The target is Ribonuclease P protein component 2 from Acidilobus.

Target sequence: MITKPSGRPERKARVRRRYIVFEVLTAAELKEDSVRRALESKFQEIFGSESLVLSSFKVIHYDSRLHRGIVRVKSKYTDYAMAVMGLVREIDGVGLLMYPIATSGTVRRAMRKLQKS

Starting design, an antibody Fv (VH, then VL), with residues numbered sequentially along each chain: VH: QVQLVQSGAEVKKPGASVKVSCKASGYTLTVYYMNWVRQAPGQGLEWMGLILTIPGITNYAQKLQGRVTMTTDTSTSTAYMELRSLRSDDTAVYYCARFLYAGGLDYWGQGTLVTVSS VL: DIQMTQSPSSLSASVGDRVTITCKASQNVNIFLGWYQQKPGKAPKRLIYSYNRLQSGVPSRFSGSGSGTEFTLTISNLQPEDFATYYCQQDRGNSWTFGQGTKLEIK

Modelled complex:
Amino acid sequence: MITKPSGRPERKARVRRRYIVFEVLTAAELKEDSVRRALESKFQEIFGSESLVLSSFKVIHYDSRLHRGIVRVKSKYTDYAMAVMGLVREIDGVGLLMYPIATSGTVRRAMRKLQKS
Amino acid sequence: QVQLVQSGAEVKKPGASVKVSCKASGYTLTVYYMNWVRQAPGQGLEWMGLILTIPGITNYAQKLQGRVTMTTDTSTSTAYMELRSLRSDDTAVYYCARFLYAGGLDYWGQGTLVTVSS
Amino acid sequence: DIQMTQSPSSLSASVGDRVTITCKASQNVNIFLGWYQQKPGKAPKRLIYSYNRLQSGVPSRFSGSGSGTEFTLTISNLQPEDFATYYCQQDRGNSWTFGQGTKLEIK
Repeated sequence: MITKPSGRPERKARVRRRYIVFEVLTAAELKEDSVRRALESKFQEIFGSESLVLSSFKVIHYDSRLHRGIVRVKSKYTDYAMAVMGLVREIDGVGLLMYPIATSGTVRRAMRKLQKS
Repeated sequence: QVQLVQSGAEVKKPGASVKVSCKASGYTLTVYYMNWVRQAPGQGLEWMGLILTIPGITNYAQKLQGRVTMTTDTSTSTAYMELRSLRSDDTAVYYCARFLYAGGLDYWGQGTLVTVSS
Repeated sequence: DIQMTQSPSSLSASVGDRVTITCKASQNVNIFLGWYQQKPGKAPKRLIYSYNRLQSGVPSRFSGSGSGTEFTLTISNLQPEDFATYYCQQDRGNSWTFGQGTKLEIK
């Protein structure tokens, strides 16, 4: 914590982000664009376009072979990302389950956690 | 450790209401469906409804529409189920149960017996 | 509402047996079918989710199969602790309905 010389409360200067590693349980090999569209469209459907922008919610990576991906979101919207993840249960008629397996504060750690078995 | 701890048994008269609580610990209540399921003596499981605090979804079994309300209090991590206009055939054990991403109801409360008798 | 019909309503079996319980949905429920075990005086316990995925800590003698409208729970090498009532539940529709239950009794 850093206190300014004037004694005024320090304004938070930096937006903190969370990277959620998720896994998809499904028989189908899904393409990244399909996963991204499903998650981002669901977020917009439920919380609206303004919240999608304000939250910085985005699927930044998806590995079709591992059935794993990474969602970026501002830290205060982590619960919103979790809710949307639970609401996507079918993509292109294919039933699936999508759940978080790890979180991190950096993309690098998220990518490492995505690769772990 | 995920835990769901329910309020104690209740005895009610016909026409009264009951409000059963379910305190959740070990996870973030607001982003997972909380379900309510009841079981009359000697009978099977009956799904009553669910609530998802974020984004504010409730769905109730059709036969209970108008008589049931499900809510949460995020400050105490507690879910509530209120059943109004009680009848003798509402006598049952009432369960809360969490739905998680893996599908289905993975953790259940211990159950709350509600007895409706004159 | 999607109706879930279990068969049989009850069955008797011996330790070591292989038993099969069937659940039929009135509409396609995709993969969204779970199996639960309940012993007297206890809350139900999830065994199977997403029709064929085994809950962690559940013995591998339990398995789920099926698709769409017809699903099967199989218990191989039946053990004394498996005598209980079993329920299927779908969670695709607007109401997440249970089957009526199957009581598995010791012969």

Every structure and every outcome below is a computed prediction from a structure model, and none has been tested at the bench.

## Mutant 1: VL Ile31Val/Arg92Tyr

Both mutations are in VL. Ile31, in CDR-L1, rests against the target's Gly95 and Leu96. Arg92, in CDR-L3, forms a salt bridge with the target's Glu90. The first mutation trims a nonpolar side chain slightly, while the second swaps a positive charge for a neutral aromatic ring.

The complex formed by the target and the binder bearing Ile31Val/Arg92Tyr is likely much looser than with the working design, which therefore stays as it was. The model does not place this mutant reliably on the target, so contacts for Val31 and Tyr92 cannot be read. Tyrosine has no positive charge to offer Glu90, which may be part of the problem, but the two mutations are not separated here.

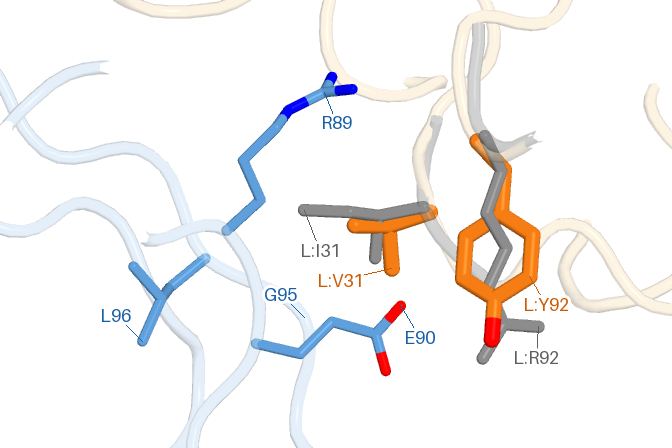
Close-up of VL Ile31Val/Arg92Tyr, with the old side chains in gray, the new ones in orange and the target's Arg89, Glu90, Gly95 and Leu96 in blue; the mutant is laid onto the earlier design's pose. Only one of the repeated predictions is pictured each time, with dashes for its possible hydrogen bonds; the text goes by what most predictions agree on, which may be fewer bonds.

## Mutant 2: VH Tyr101Phe/Ala102Gly

These neighbors sit in CDR-H3. The side chain of Tyr101 hydrogen-bonds to the backbone of the target's Met82 and lies against Met82, Gly86, Tyr99 and Pro100. Ala102 makes only light contact with the target's Leu97. The pair of mutations removes a hydroxyl from one residue and a methyl from the other.

Judged against the working design, the Tyr101Phe/Ala102Gly mutant's predicted hold on the target is firmer, and both mutations are carried forward. Phe101 still covers the target's Gly86, Tyr99 and Pro100, though the hydrogen bond to Met82 is gone. Gly102 grazes Arg89 and Leu97. A plausible reading is that a purely nonpolar ring suits these mostly nonpolar neighbors, but the gain belongs to the pair, and neither mutation can claim it alone.

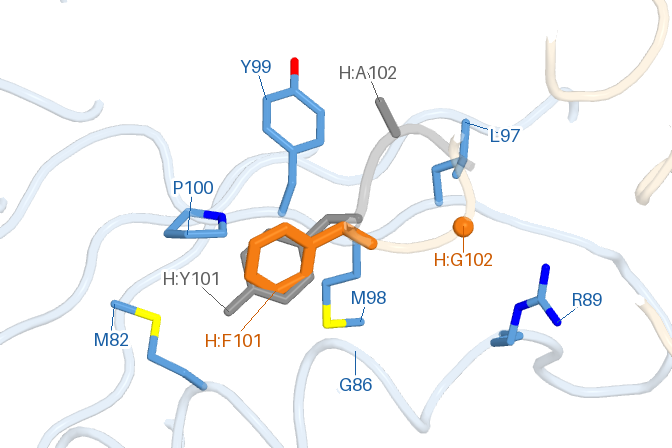
Close-up of VH Tyr101Phe/Ala102Gly near the target's Met82, Gly86, Arg89, Leu97, Met98, Tyr99 and Pro100.

## Mutant 3: VH Leu52Tyr

Leu52 is in CDR-H2, where it only lightly touches the target's Leu87. The mutation replaces a branched aliphatic side chain with a larger aromatic one that also carries a hydroxyl.

The Leu52Tyr form of the binder is predicted to grip the target more tightly, and Tyr52 joins the working design. The new side chain lies firmly against the target's Leu87. Elsewhere, VH Thr30 gains a hydrogen bond with the target's Asp79 and VH Phe101 reaches Met85, while VL Ser50 loses its packing against Leu97. The likely reason is size: tyrosine can cover more of the nonpolar Leu87 than leucine did.

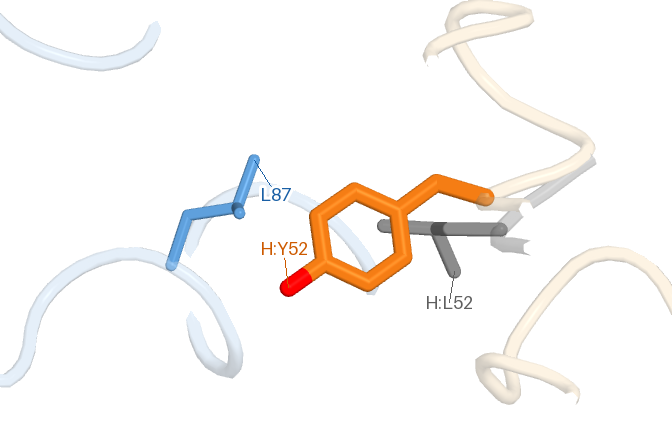
Close-up of VH Leu52Tyr beside the target's Leu87.

## Mutant 4: VH Phe99Tyr

Phe99 lies in CDR-H3 and makes only slight contact with the target's Arg89. The mutation keeps the aromatic ring and adds a hydroxyl, a group able to hydrogen-bond.

Given Phe99Tyr, the mutant is expected to fall short of the working design in binding the target, so Phe99 is kept. Yet Tyr99 of VH does form a hydrogen bond with the target's Arg89. The contacts do not explain the loss; they show only that one more polar contact is no guarantee of a better prediction.

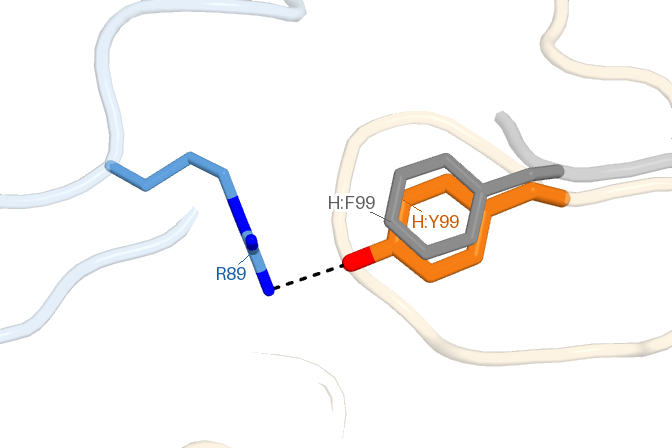
Close-up of VH Phe99Tyr beside the target's Arg89.

## Mutant 5: VH Phe101Tyr/VL Asn30Ser

One mutation falls in each chain. VH Phe101, in CDR-H3, now lies against the target's Met82, Met85, Gly86, Tyr99 and Pro100; the mutation restores the tyrosine of the starting design. VL Asn30, in CDR-L1, uses its side chain to hydrogen-bond to the backbone of the target's Gly93 and Gly95. Serine is also polar, but shorter.

For the binder carrying VH Phe101Tyr/VL Asn30Ser, the association with the target is predicted to be disfavored relative to the working design, which is unchanged. Tyr101 keeps Gly86, Tyr99 and Pro100 but loses both methionines. Ser30 merely brushes Gly95, and its hydrogen bonds are lost, perhaps because its side chain is too short. Either change could contribute to the decline, and this mutant cannot divide the blame.

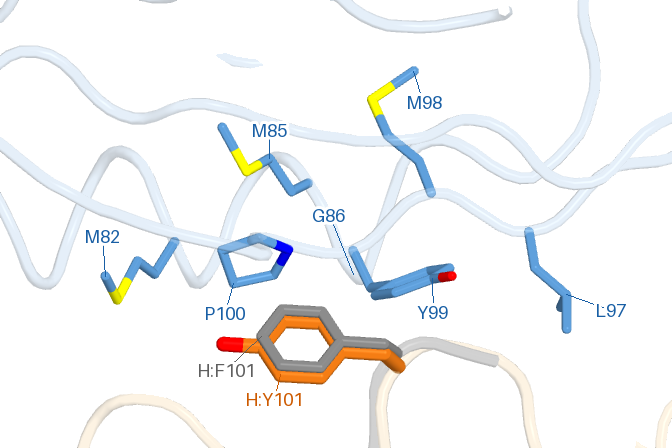
Close-up of VH Phe101Tyr near the target's Met82, Met85, Gly86, Leu97, Met98, Tyr99 and Pro100.

## Mutant 6: VL Ser50Arg/Asp91Phe

Ser50, in CDR-L2, has a light touch on the target's Leu97. Asp91, in CDR-L3, is tied to the target's Arg89 twice: its backbone makes a hydrogen bond and its side chain a salt bridge. The mutations put a long, positively charged side chain at 50 and a neutral aromatic one at 91.

With Ser50Arg/Asp91Phe introduced, the predicted affinity of the binder for the target falls sharply, and neither mutation is kept. The model offers no dependable placement, so the surroundings of Arg50 and Phe91 remain unknown. Phenylalanine cannot supply the negative charge that paired with Arg89, a likely contributor, though Ser50Arg may also do harm.

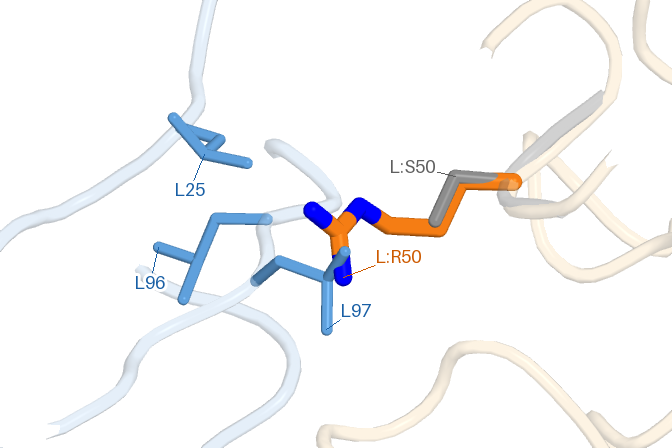
Close-up of VL Ser50Arg near the target's Leu25, Leu96 and Leu97, with the mutant laid onto the earlier design's pose.

## Mutant 7: VH Gly102Trp/VL Arg53Leu

VH Gly102, in CDR-H3, lightly touches the target's Gly86, Arg89 and Leu97. VL Arg53, in CDR-L2, lies along the target's Leu25. The first mutation puts the bulkiest natural side chain where there was none; the second exchanges a long charged side chain for a shorter nonpolar one.

The complex formed by the target and the binder bearing VH Gly102Trp/VL Arg53Leu is likely much looser than with the working design, which again stands. Trp102 does gain contact with the target's Met82, Gly86 and Tyr99, but Leu53 only skims Leu25 and Leu97. Around them, VH Val31 and VH Phe101 lose Met82, VH Ile54 loses Tyr80, and Phe101 picks up Arg89. Tryptophan's bulk may be what disturbs these neighbors, although the mutations were made together.

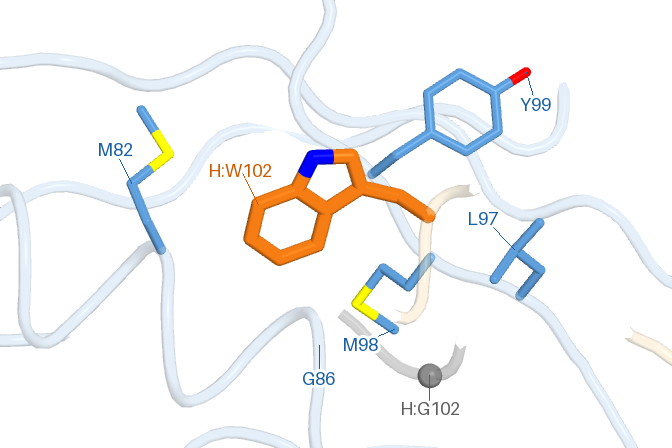
Close-up of VH Gly102Trp near the target's Met82, Gly86, Leu97, Met98 and Tyr99, with the old binder laid onto the new pose.

## Mutant 8: VL Ile31Ala/Arg53Phe

Both positions have been changed before, to other residues. Ile31 still rests on the target's Gly95 and Leu96, and Arg53 on Leu25. Alanine removes most of the isoleucine side chain, while phenylalanine replaces a flexible charged side chain with a rigid aromatic ring.

Judged against the working design, the Ile31Ala/Arg53Phe mutant's predicted hold on the target is far looser, and both original residues remain. No trustworthy binding position emerges, so new contacts cannot be described. Alanine has much less nonpolar surface to set against Leu96, which may matter, but Arg53Phe could be equally responsible.

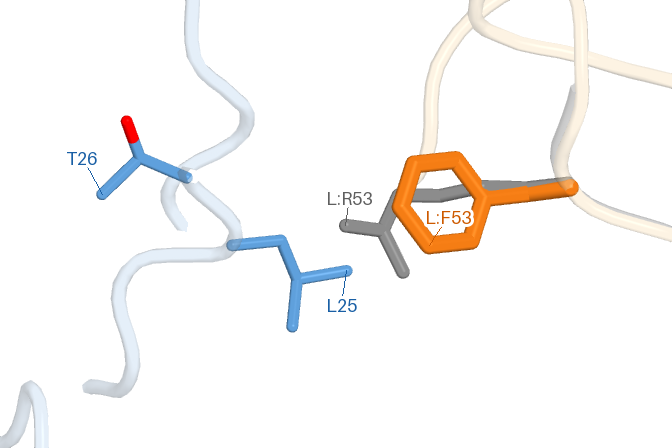
Close-up of VL Arg53Phe near the target's Leu25 and Thr26, with the mutant laid onto the earlier design's pose.

## Mutant 9: VH Phe101His

This mutation stands alone. Phe101 in CDR-H3 touches the target's Met82, Met85, Gly86, Tyr99 and Pro100. Histidine is also aromatic, but its ring is smaller and more polar.

The Phe101His form of the binder is predicted to grip the target less tightly, and Phe101 stays. His101 keeps only Tyr99 and Pro100, losing Gly86 and both methionines. The smaller, more polar ring is probably a poorer match for this largely nonpolar surface.

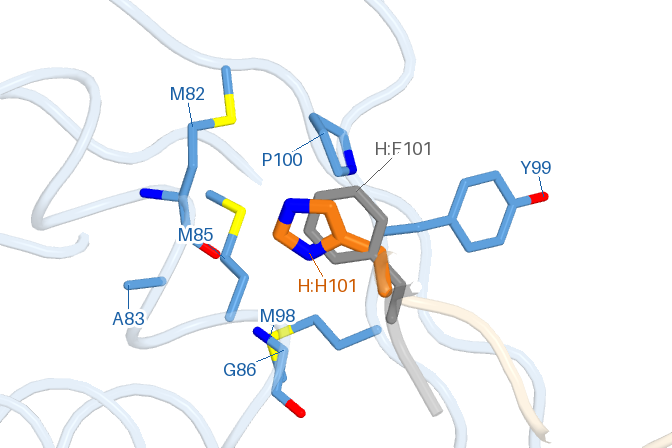
Close-up of VH Phe101His near the target's Met82, Ala83, Met85, Gly86, Met98, Tyr99 and Pro100.

## Mutant 10: VH Ile54Leu

Ile54, in CDR-H2, sits against the target's Phe47 and Tyr80. Leucine has the same atoms in a different branching pattern, so this mutation tests shape more than chemistry.

Given Ile54Leu, the mutant is expected to equal the working design in binding the target; Ile54 is retained. Leu54 keeps Phe47 and Tyr80 and adds Asp79, while VH Phe101 loses Met85. The near-identical size and polarity of the two side chains probably account for the similar result.

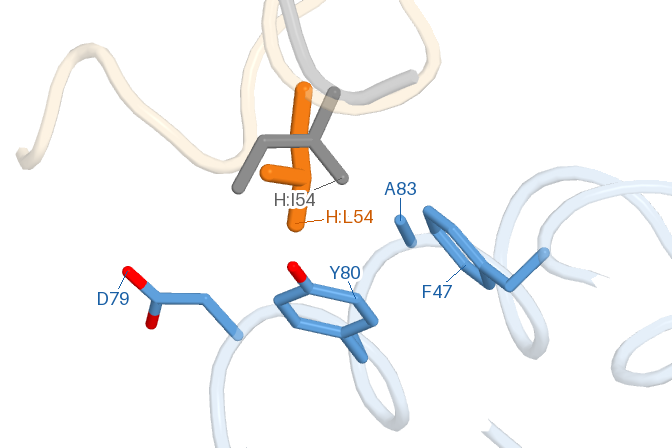
Close-up of VH Ile54Leu near the target's Phe47, Asp79, Tyr80 and Ala83.

## Mutant 11: VH Phe101Asn/VL Ile31Leu

VH Phe101 has the same five target neighbors as before: Met82, Met85, Gly86, Tyr99 and Pro100. VL Ile31 lies on Gly95 and Leu96. Here the aromatic ring gives way to a small polar amide, while the light-chain mutation keeps size and nonpolar character.

For the binder carrying VH Phe101Asn/VL Ile31Leu, the association with the target is predicted to be strongly disfavored relative to the working design, which does not change. The side chain of Asn101 hydrogen-bonds to the backbone of Gly86, but the broad packing is gone. Leu31 keeps both of its predecessor's contacts. That points toward the lost aromatic surface at 101 as the likelier cause, without proving it.

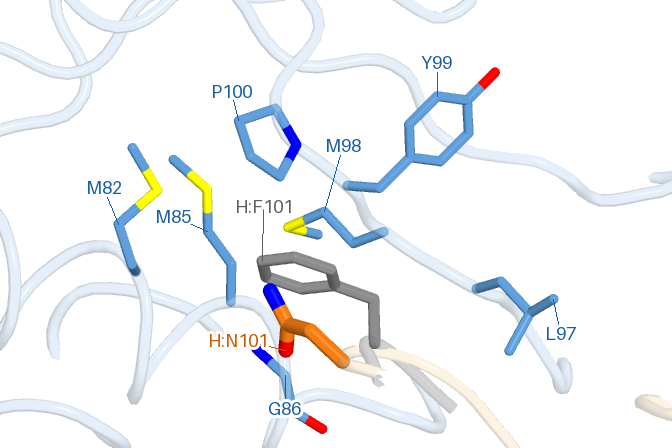
Close-up of VH Phe101Asn near the target's Met82, Met85, Gly86, Leu97, Met98, Tyr99 and Pro100.

## Mutant 12: VL Arg53Phe/Arg92Asn

Two light-chain arginines change at once. Arg53 lies along the target's Leu25, and Arg92 holds its salt bridge with Glu90. Asparagine is polar but uncharged, and shorter than arginine.

With Arg53Phe/Arg92Asn introduced, the predicted affinity of the binder for the target drops steeply, and both arginines stay. Phe53 still covers Leu25, whereas Asn92 finds no lasting partner. VL Asn30 also loses its hydrogen bond to the Gly93 backbone, VL Phe32 its contact with Glu90, and VH Ile54 its contact with Tyr80. The missing charge opposite Glu90 is a reasonable suspect, but Arg53Phe is not cleared.

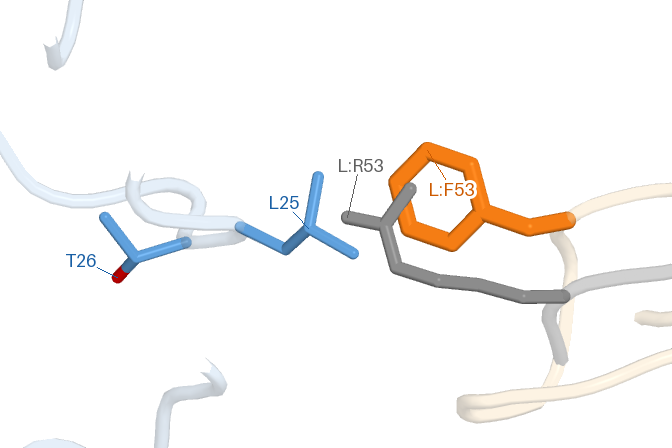
Close-up of VL Arg53Phe near the target's Leu25 and Thr26.

## Mutant 13: VH Pro55Glu

Pro55, in CDR-H2, rests against the target's Ile46 and Phe47. The mutation substitutes a longer, negatively charged side chain for a compact nonpolar one.

The complex formed by the target and the binder bearing Pro55Glu is likely much looser than with the working design, so Pro55 stays. Glu55 still touches Phe47 but no longer Ile46. As a single mutation, this result can be assigned to position 55, and the probable reason is that a charged group is poorly suited to two nonpolar neighbors.

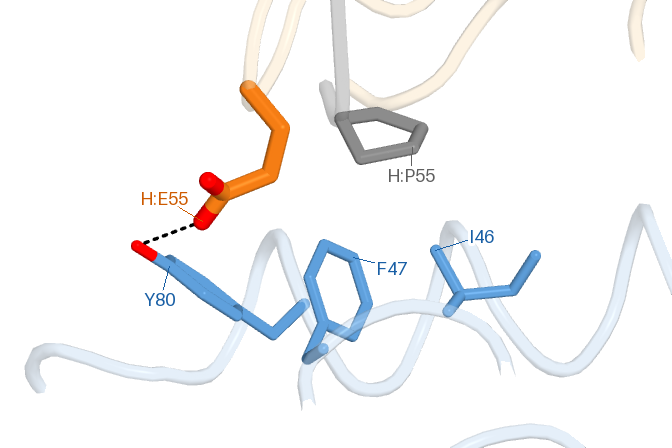
Close-up of VH Pro55Glu near the target's Ile46, Phe47 and Tyr80.

## Mutant 14: VH Gly104Ala

Gly104 is in CDR-H3 and has no lasting contact with the target. The mutation adds a single methyl group.

Judged against the working design, the Gly104Ala mutant's predicted hold on the target is firmer, and Ala104 is carried forward. The new methyl-bearing residue rests on the target's Tyr99, and VH Val31 gains Ala83. In exchange, VH Ile54 loses Tyr80 and VH Phe101 loses Met82 and Met85. The small nonpolar addition against Tyr99 may explain the gain, despite those losses.

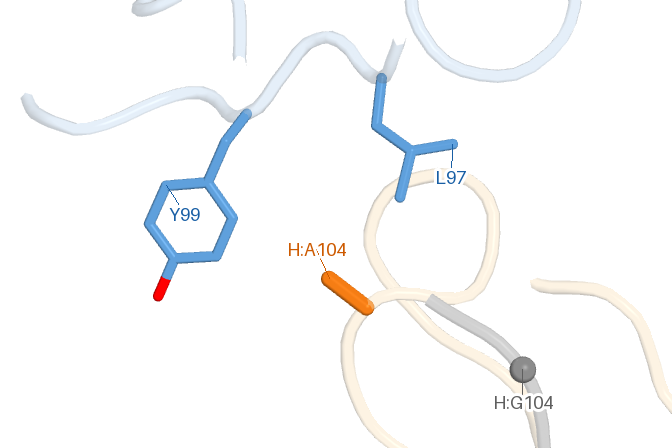
Close-up of VH Gly104Ala near the target's Leu97 and Tyr99, with the old binder laid onto the new pose.

## The design that results

The last working design is the overall best. It carries VH Leu52Tyr, Tyr101Phe, Ala102Gly and Gly104Ala, with VL unchanged, and is predicted to bind far better than the starting design.

Final design, VH then VL: VH: QVQLVQSGAEVKKPGASVKVSCKASGYTLTVYYMNWVRQAPGQGLEWMGLIYTIPGITNYAQKLQGRVTMTTDTSTSTAYMELRSLRSDDTAVYYCARFLFGGALDYWGQGTLVTVSS VL: DIQMTQSPSSLSASVGDRVTITCKASQNVNIFLGWYQQKPGKAPKRLIYSYNRLQSGVPSRFSGSGSGTEFTLTISNLQPEDFATYYCQQDRGNSWTFGQGTKLEIK

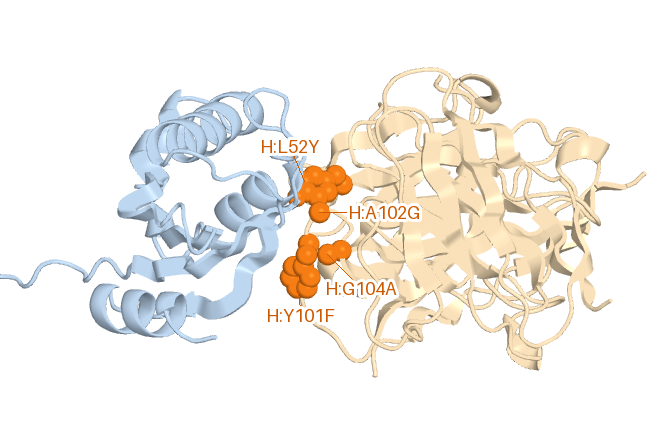
The whole final complex, with the target in pale blue, the binder in pale orange and the side chains that differ from the start shown as orange spheres.

## What this target wants from a binder

The predictions favor a nonpolar, well-fitted heavy chain. At VH 101, phenylalanine beside the target's Tyr99 and Pro100 is the preferred residue: histidine alone is worse, and tyrosine and asparagine also lose, though each came with a light-chain mutation. VH 52 favors a large aromatic side chain near Leu87, and VH 104 a small methyl against Tyr99. VH 54 accepts either isoleucine or leucine, while VH 55 should stay nonpolar and avoid negative charge near Ile46 and Phe47. VH 99 is better left as phenylalanine, for reasons the contacts do not reveal. Glycine at VH 102 arrived in a successful pair, and tryptophan there in a failed one, so avoiding bulk is sensible but unproven.

The light chain appears to depend on matched charges: Asp91 with the target's Arg89, and Arg92 with Glu90. Every mutant that removes one of these charges is predicted to be much worse, but always alongside a second mutation. The same caution covers Asn30, whose side chain reaches the backbone of Gly93 and Gly95, Ile31 against Gly95 and Leu96, and Arg53 along Leu25. Keeping all five is the safer choice, and testing them one at a time would show which truly matter.